Mutating a minibinder against the helical face of NusA

A methionine, set among leucines and flanked by lysines, is the most distinctive residue of the site examined here. It belongs to the probable transcription termination protein NusA from the DPANN group, of which the sequence may be one domain. The binder was a helical protein of 75 residues. All structures and outcomes below are model predictions, not experimental results.

Target sequence: MKLNNESIKLINLFEVLTGARVKDCYMNNDKVMFIVEHGDIRKVVSNNGSKIKKLEAMIKKKVKIVEYSDNIVEFLKSYVSPIKALSIEVNNEIVEIKVEDMRERGILIGRDRKNLDSLKNITKKYFNVENIKVI

Starting binder: SPLPLILLVVEGARSNKAGREALKKEFRAKVEKQTLAQQKELLSPTEGMAEVIDNPKHKSSFEQFADVIKDVSGQ

Predicted starting complex, target first:
């Protein structure tokens, strides 16, 4: 995915503040998601997340951090955090994410399936997945 | 909002010497347009600029931008 000039500047700021390496960045008007390289999450969450709170104040956007993993289940566990999935299973390129109740299901799917569609699109960039279902 | 100034400092750290000198000129011009009070606040611990400049990685580059702020503000 091609980065624009704004995303590049935000990636640079994030990497200077945290020391973590960014694999990808996805953003809209209100939010930015940084996918950090595997093993770098500890650099980001140190000091009770104070660096992320300072970054949010600087850029006036909410920040979500996802740790990349070559293991799709570990990637998805990080992506859906703070929701703790009861299970994440992959069968024939279909992923099923089981959550505790309808509230968590609604959060993962989002209004007009916006959050689920984003999850699918981003996951397909890294993994061979036909579909993701929230059950 | 100090974000445009902060982004110049960050870009400077990832630039070669010639690029950093050009960024410092742009940075100085933007700092000079602020009030004296705003200029002095740029190095305040409560501002994001301090978080970037105090990072020991790229210390040589960050000190150059801090020096511009100090020079312009009379600190």
């Amino acid at each position: 995915m091609k980065l624009n000039n704004e995303s590049i500047k935000l990636i640079n700021l994030f990497e200077v503040l945290t020391g973590a390496r960014v694999k990808d960045c996805y953003m809209n008007n209100d939010k930015v998601m940084f996918i950090v390289e595997h093993g770098d999450i500890r650099k980001v969450v140190s000091n009770n997340g104070s660096k992320i709170k300072k970054l949010e104040a600087m850029i006036k956007k909410k920040v979500k951090i996802v740790e990349y993993s070559d293991n799709i289940v570990e990637f998805l566990k990080s992506y859906v955090s703070p929701i703790k999935a009861l299970s994440i299973e992959v069968n024939n390129e279909i992923v099923e994410i089981k959550v505790e109740d309808m509230r968590e299901r609604g959060i993962l799917i989002g209004r007009d399936r916006k959050n689920l569609d984003s999850l699918k699109n981003i996951t397909k960039k890294y993994f061979n997945v036909e579909n993701i279902k929230v059950i | 909002s100090p974000l445009p100034l902060i982004l110049l400092v960050v870009e400077g750290a990832r630039s070669n010497k010639a690029g950093r000198e050009a960024l410092k000129k742009e940075f100085r011009a933007k700092v000079e347009k602020q009030t004296l009070a705003q200029q002095k606040e740029l190095l305040s611990p409560t501002e994001g600029m301090a978080e970037v400049i105090d990072n020991p990685k790229h210390k040589s580059s960050f000190e150059q931008f801090a020096d511009v702020i100090k020079d312009v503000s009379g600190q």

Each variant was made from the incumbent, the best design up to that point, and compared with it. Mutations always refer to the binder.

(1) L3F+I6K+R14A altered the first helix, where L3 had touched target I59, I6 had touched M58, and R14 had hydrogen-bonded to N12 and paired with E15. This variant was predicted to bind far less tightly than the incumbent. No reliable pose emerged. A charge placed against methionine and the loss of arginine's polar contacts were both plausible causes.

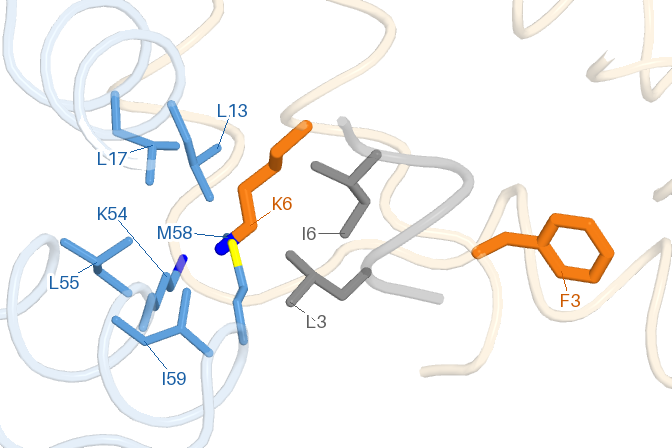
L3F and I6K laid onto the earlier pose near target M58 and I59, with old side chains gray, new ones orange and target residues blue. Only one of the repeated predictions is pictured each time, with dashes for its possible hydrogen bonds; the text goes by what most predictions agree on, which may be fewer bonds.

(2) L7A+V52I+F62L changed a leucine resting on target K9 and L13, a valine grazing L13, V16 and L17, and a phenylalanine against V16. I would call it a loser for predicted binding. The binder could not be placed with confidence, perhaps because shrinking positions 7 and 62 removed too much nonpolar surface.

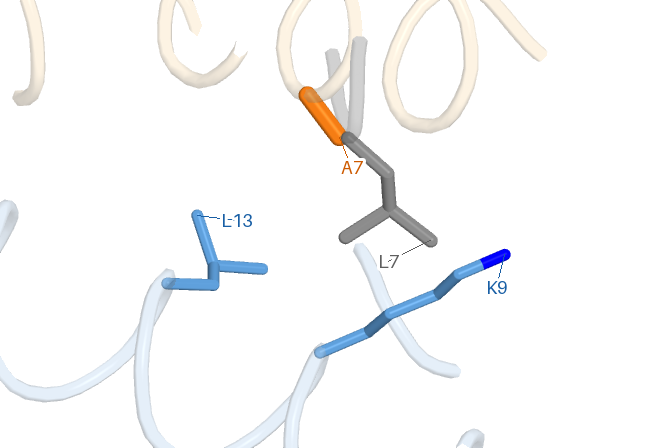
L7A laid onto the earlier pose, beside target K9 and L13.

(3) E51R+N55E+F62G replaced a salt bridge partner of target K54, a hydrogen bond donor to the V16 backbone, and the ring on V16. With these in place, modelled engagement was far worse, and the pose was uncertain. Arginine could have repelled K54, while glycine offered V16 no side chain and may have weakened its own helix.

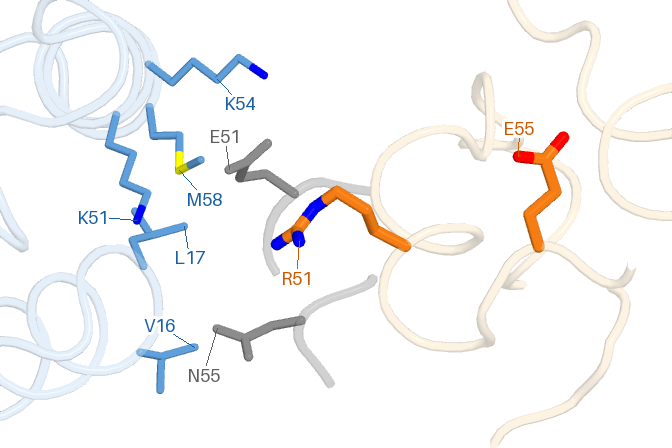
E51R and N55E laid onto the earlier pose, near target V16, L17 and K54.

(4) I6T+L7F+V10A changed residues that had covered target M58, K9, N12 and L13. The variant was expected to bind far less tightly. It had no dependable pose; threonine and alanine probably thinned the hydrophobic face of the first helix.

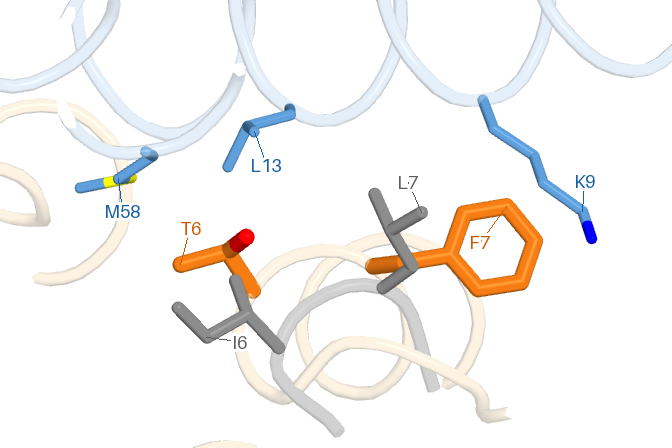
L7F and I6T laid onto the earlier pose, with target K9, L13 and M58.

(5) L7F+M49F+S61A altered the leucine on target K9 and L13 and two residues without steady target contacts. I would count it a predicted winner, and it became the incumbent. F7 additionally reached L10, whereas F49 and A61 made no steady contact. Binder V10 and R14 gained V16 and V52 gained M58, while the E51 salt bridge and the F62 contact lapsed. Broader nonpolar packing may have helped, and L7F alone now seemed unlikely to explain the previous result.

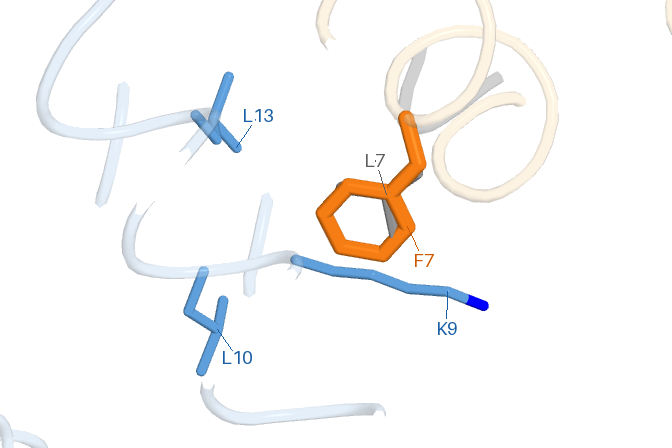
L7F beside target K9, L10 and L13.

(6) P2L+L3Y+N16D changed the leucine on target I59 and two residues that had made no lasting contact. Predicted engagement improved, and all three were carried forward. Y3 touched both M58 and I59, and binder F49 now lay against L17, K54 and L55. R14 lost its hydrogen bond and salt bridge, and V10 lost V16, so the added packing apparently outweighed those contacts.

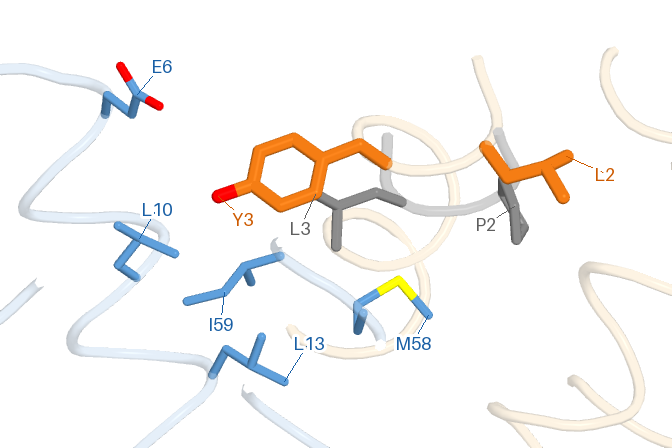
L3Y and P2L near target L10, L13, M58 and I59.

(7) A13L+I53E+F62I replaced an alanine skimming target V16, a loop isoleucine on L17, and F62, which in this incumbent again met V16. The variant was predicted to bind far more weakly, and no convincing pose was found. Glutamate against leucine would be costly to bury, although crowding at position 13 or loss of the ring could also have contributed.

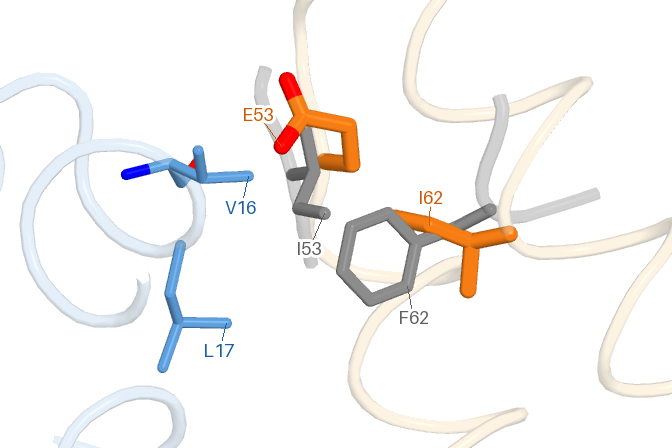
I53E and F62I beside target V16 and L17.

(8) E11N+A13I+H58F changed a glutamate brushing target N12, the alanine near V16, and a histidine resting on V16. I would call it a heavy loser for predicted binding. Its placement was unresolved. As in the preceding variant, position 13 had been enlarged, hinting that little room was available there.

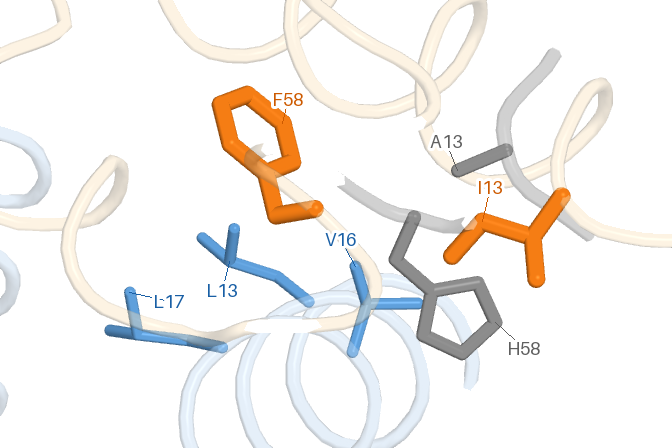
H58F and A13I laid onto the earlier pose, near target L13, V16 and L17.

(9) Y3L+R14L+K40R altered the tyrosine on target M58 and I59, the arginine on N12 and V16, and a lysine without steady contact. Modelled engagement was far worse. L14 kept the arginine's partners, but the pose shifted: L3 held only I59, and F49 left L17, K54 and L55. Renewed contacts from binder E51 and N55 evidently did not compensate.

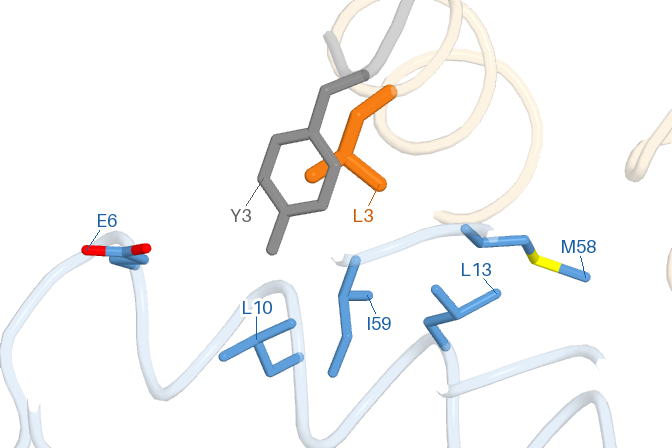
Y3L near target L10, L13, M58 and I59.

(10) Y3L+K40E+P45A changed that same tyrosine and two residues of the third helix with no steady partners. This variant was predicted to bind more tightly and became the incumbent. L3 retained target M58 and I59, A45 grazed M58, and binder L2 and I6 gained M58 and L13 respectively, though F49 lost L55. Removing proline may have steadied the helix; E40 made no lasting contact. Since Y3L appeared here too, the previous loss more likely involved R14L or K40R.

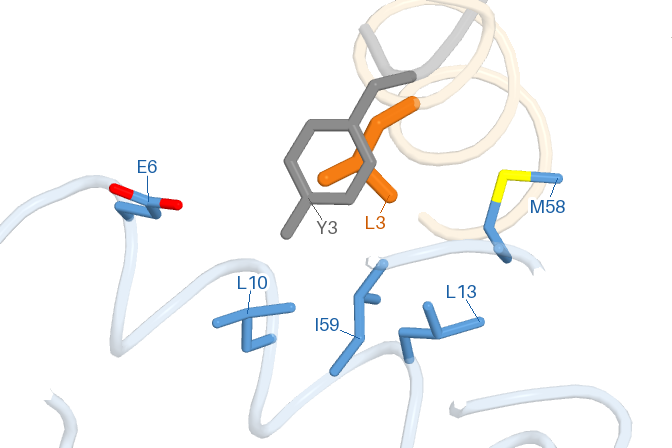
Y3L with target E6, L10, L13, M58 and I59.

(11) D16N+K33A+F49M replaced two residues without steady contacts and the ring lying on target L17, K54 and M58. I would call it neutral for predicted binding, and the incumbent stayed. M49 kept L17 and M58 but not K54, and binder L2 slipped off M58. A flexible nonpolar side chain thus seemed an adequate substitute for the ring.

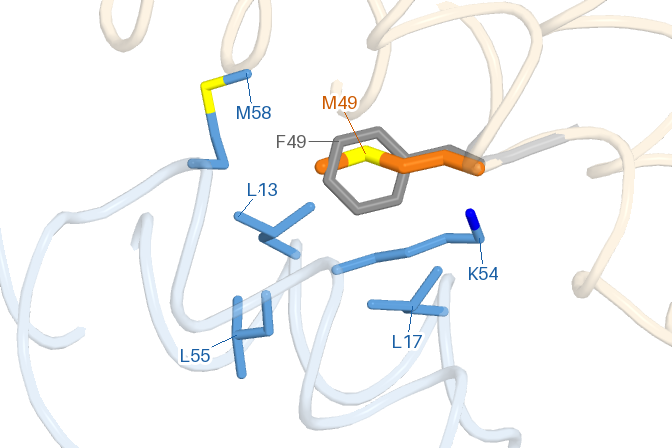
F49M near target L17, K54 and M58.

(12) A45V+F49Y+F62M changed the alanine grazing target M58, the ring on L17, K54 and M58, and the ring on V16. With these mutations, modelled engagement was worse. V45 pressed on M58, while Y49 exchanged M58 for L13 and hydrogen-bonded to the K54 backbone. Binder R14 regained its polar contacts with N12 and E15, but M62 only brushed V16. The extra polar bonds may not have repaid the looser cover of V16.

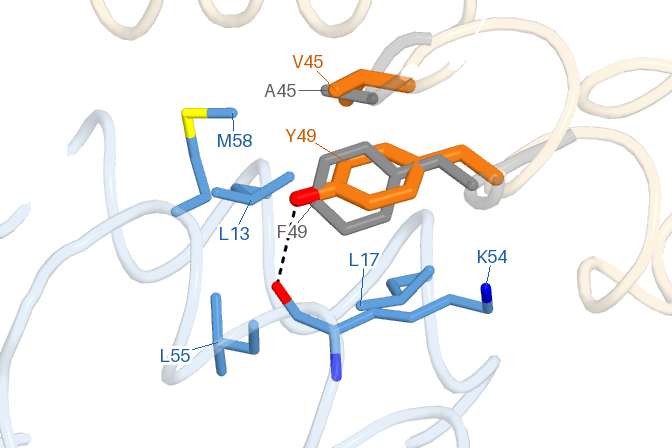
F49Y and A45V among target L13, L17, K54 and M58.

(13) F7A+R14D+F62W replaced the ring on target K9, L10 and L13, the arginine on N12 and V16, and the ring on V16. The variant was expected to bind far less tightly. A7 reached only K9, D14 had no steady partner, and W62 moved to L13. Binder L3 left I59 for K9 and L10. Alanine probably left a gap, and aspartate may have been repelled by target E15.

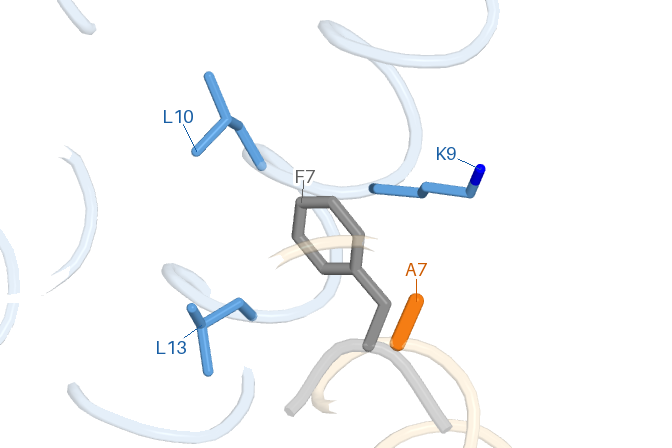
F7A beside target K9, L10 and L13.

(14) L2A+L3V+R14P shortened the leucines over target M58 and I59 and replaced the arginine on N12 and V16. I would count it a predicted loser. A2 and P14 lacked steady contacts, V3 kept only M58, and binder I6 lost L13. Gains elsewhere, including a hydrogen bond from H58 to the V16 backbone, did not suffice. The shorter side chains probably lacked reach, and proline may have distorted the helix.

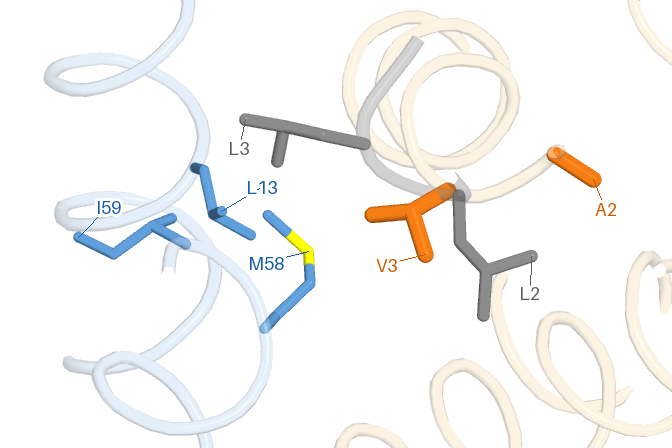
L3V and L2A near target L13, M58 and I59.

(15) F7L+S44A+H58F changed the ring on target K9, L10 and L13, a serine without steady contact, and the histidine on V16. Predicted engagement was about the same, so the incumbent stood. L7 kept K9 and L13 without L10, F58 still met V16, and binder I6 lost L13. Leucine therefore seemed sufficient at position 7, and the tolerance of H58F shifted suspicion in variant 8 toward A13I or E11N.

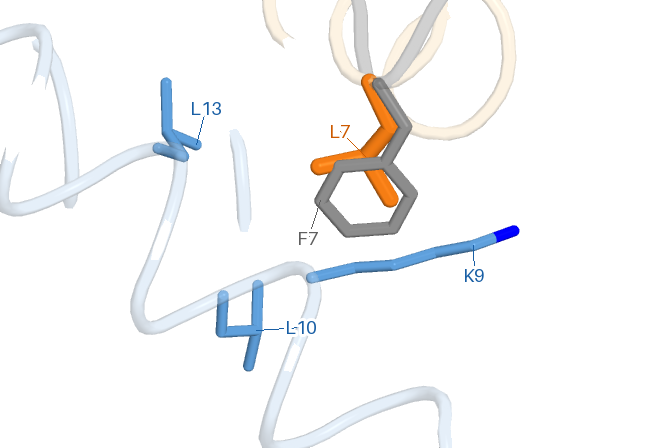
F7L beside target K9, L10 and L13.

(16) I6T+F49E+I53Y altered the isoleucine on target L13 and M58, the ring on L17, K54 and M58, and the isoleucine on L17. This variant was predicted to bind far more weakly and yielded no trustworthy pose. Polar groups facing these largely nonpolar surfaces were the likely cause, even though glutamate might have paired with K54.

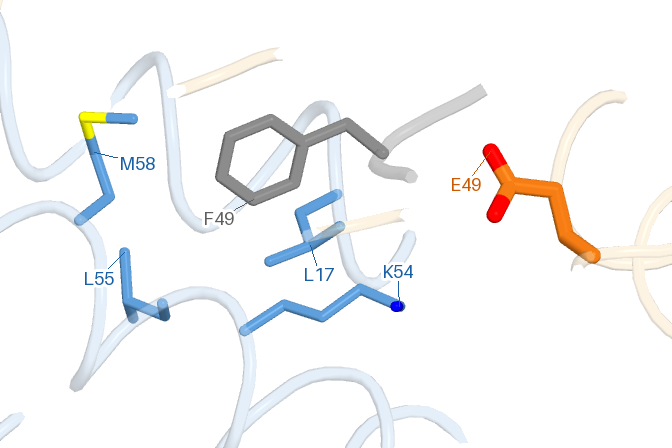
F49E laid onto the earlier pose, with target L17, K54, L55 and M58.

The best design overall was variant 10, which had a confidently modelled interface and was predicted to bind far better than the starting binder. It carried P2L+L7F+N16D+K40E+P45A+M49F+S61A, with position 3 restored to leucine.

Final binder: SLLPLIFLVVEGARSDKAGREALKKEFRAKVEKQTLAQQEELLSATEGFAEVIDNPKHKSAFEQFADVIKDVSGQ

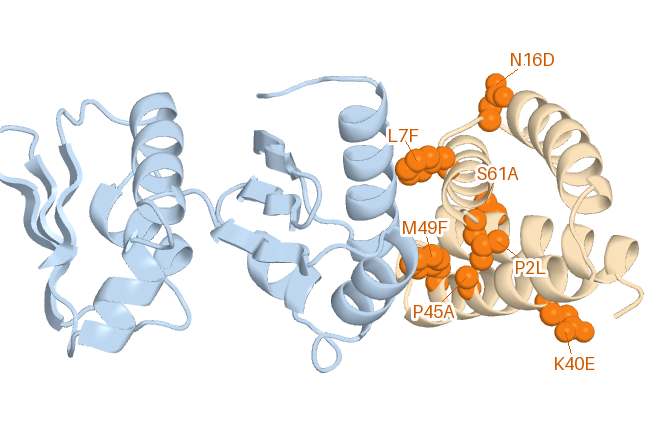
The final complex, with the target pale blue, the binder pale orange and side chains differing from the start as orange spheres.

The predictions favored continuous hydrophobic cover of target L13, V16, L17, M58 and I59. On the binder's first helix, this meant leucine or tyrosine at position 3, isoleucine at 6, phenylalanine or leucine at 7 and valine at 10, with L2 adding contact to M58. Phenylalanine or methionine at 49 and isoleucine at 53 covered L17, while histidine or phenylalanine at 58 and phenylalanine at 62 covered V16. At the edge, binder V52 lay against target K51 and K54, and D54 formed a salt bridge with K51. Arginine was favored at 14, although its salt bridge to E15 appeared dispensable.

The predictions disfavored polar or charged residues at binder positions 6, 49 and 53, alanine at 7 or 10, added bulk at 13, and every tested replacement of R14 or F62. Because mutations always came in groups, these preferences remain inferences from combinations.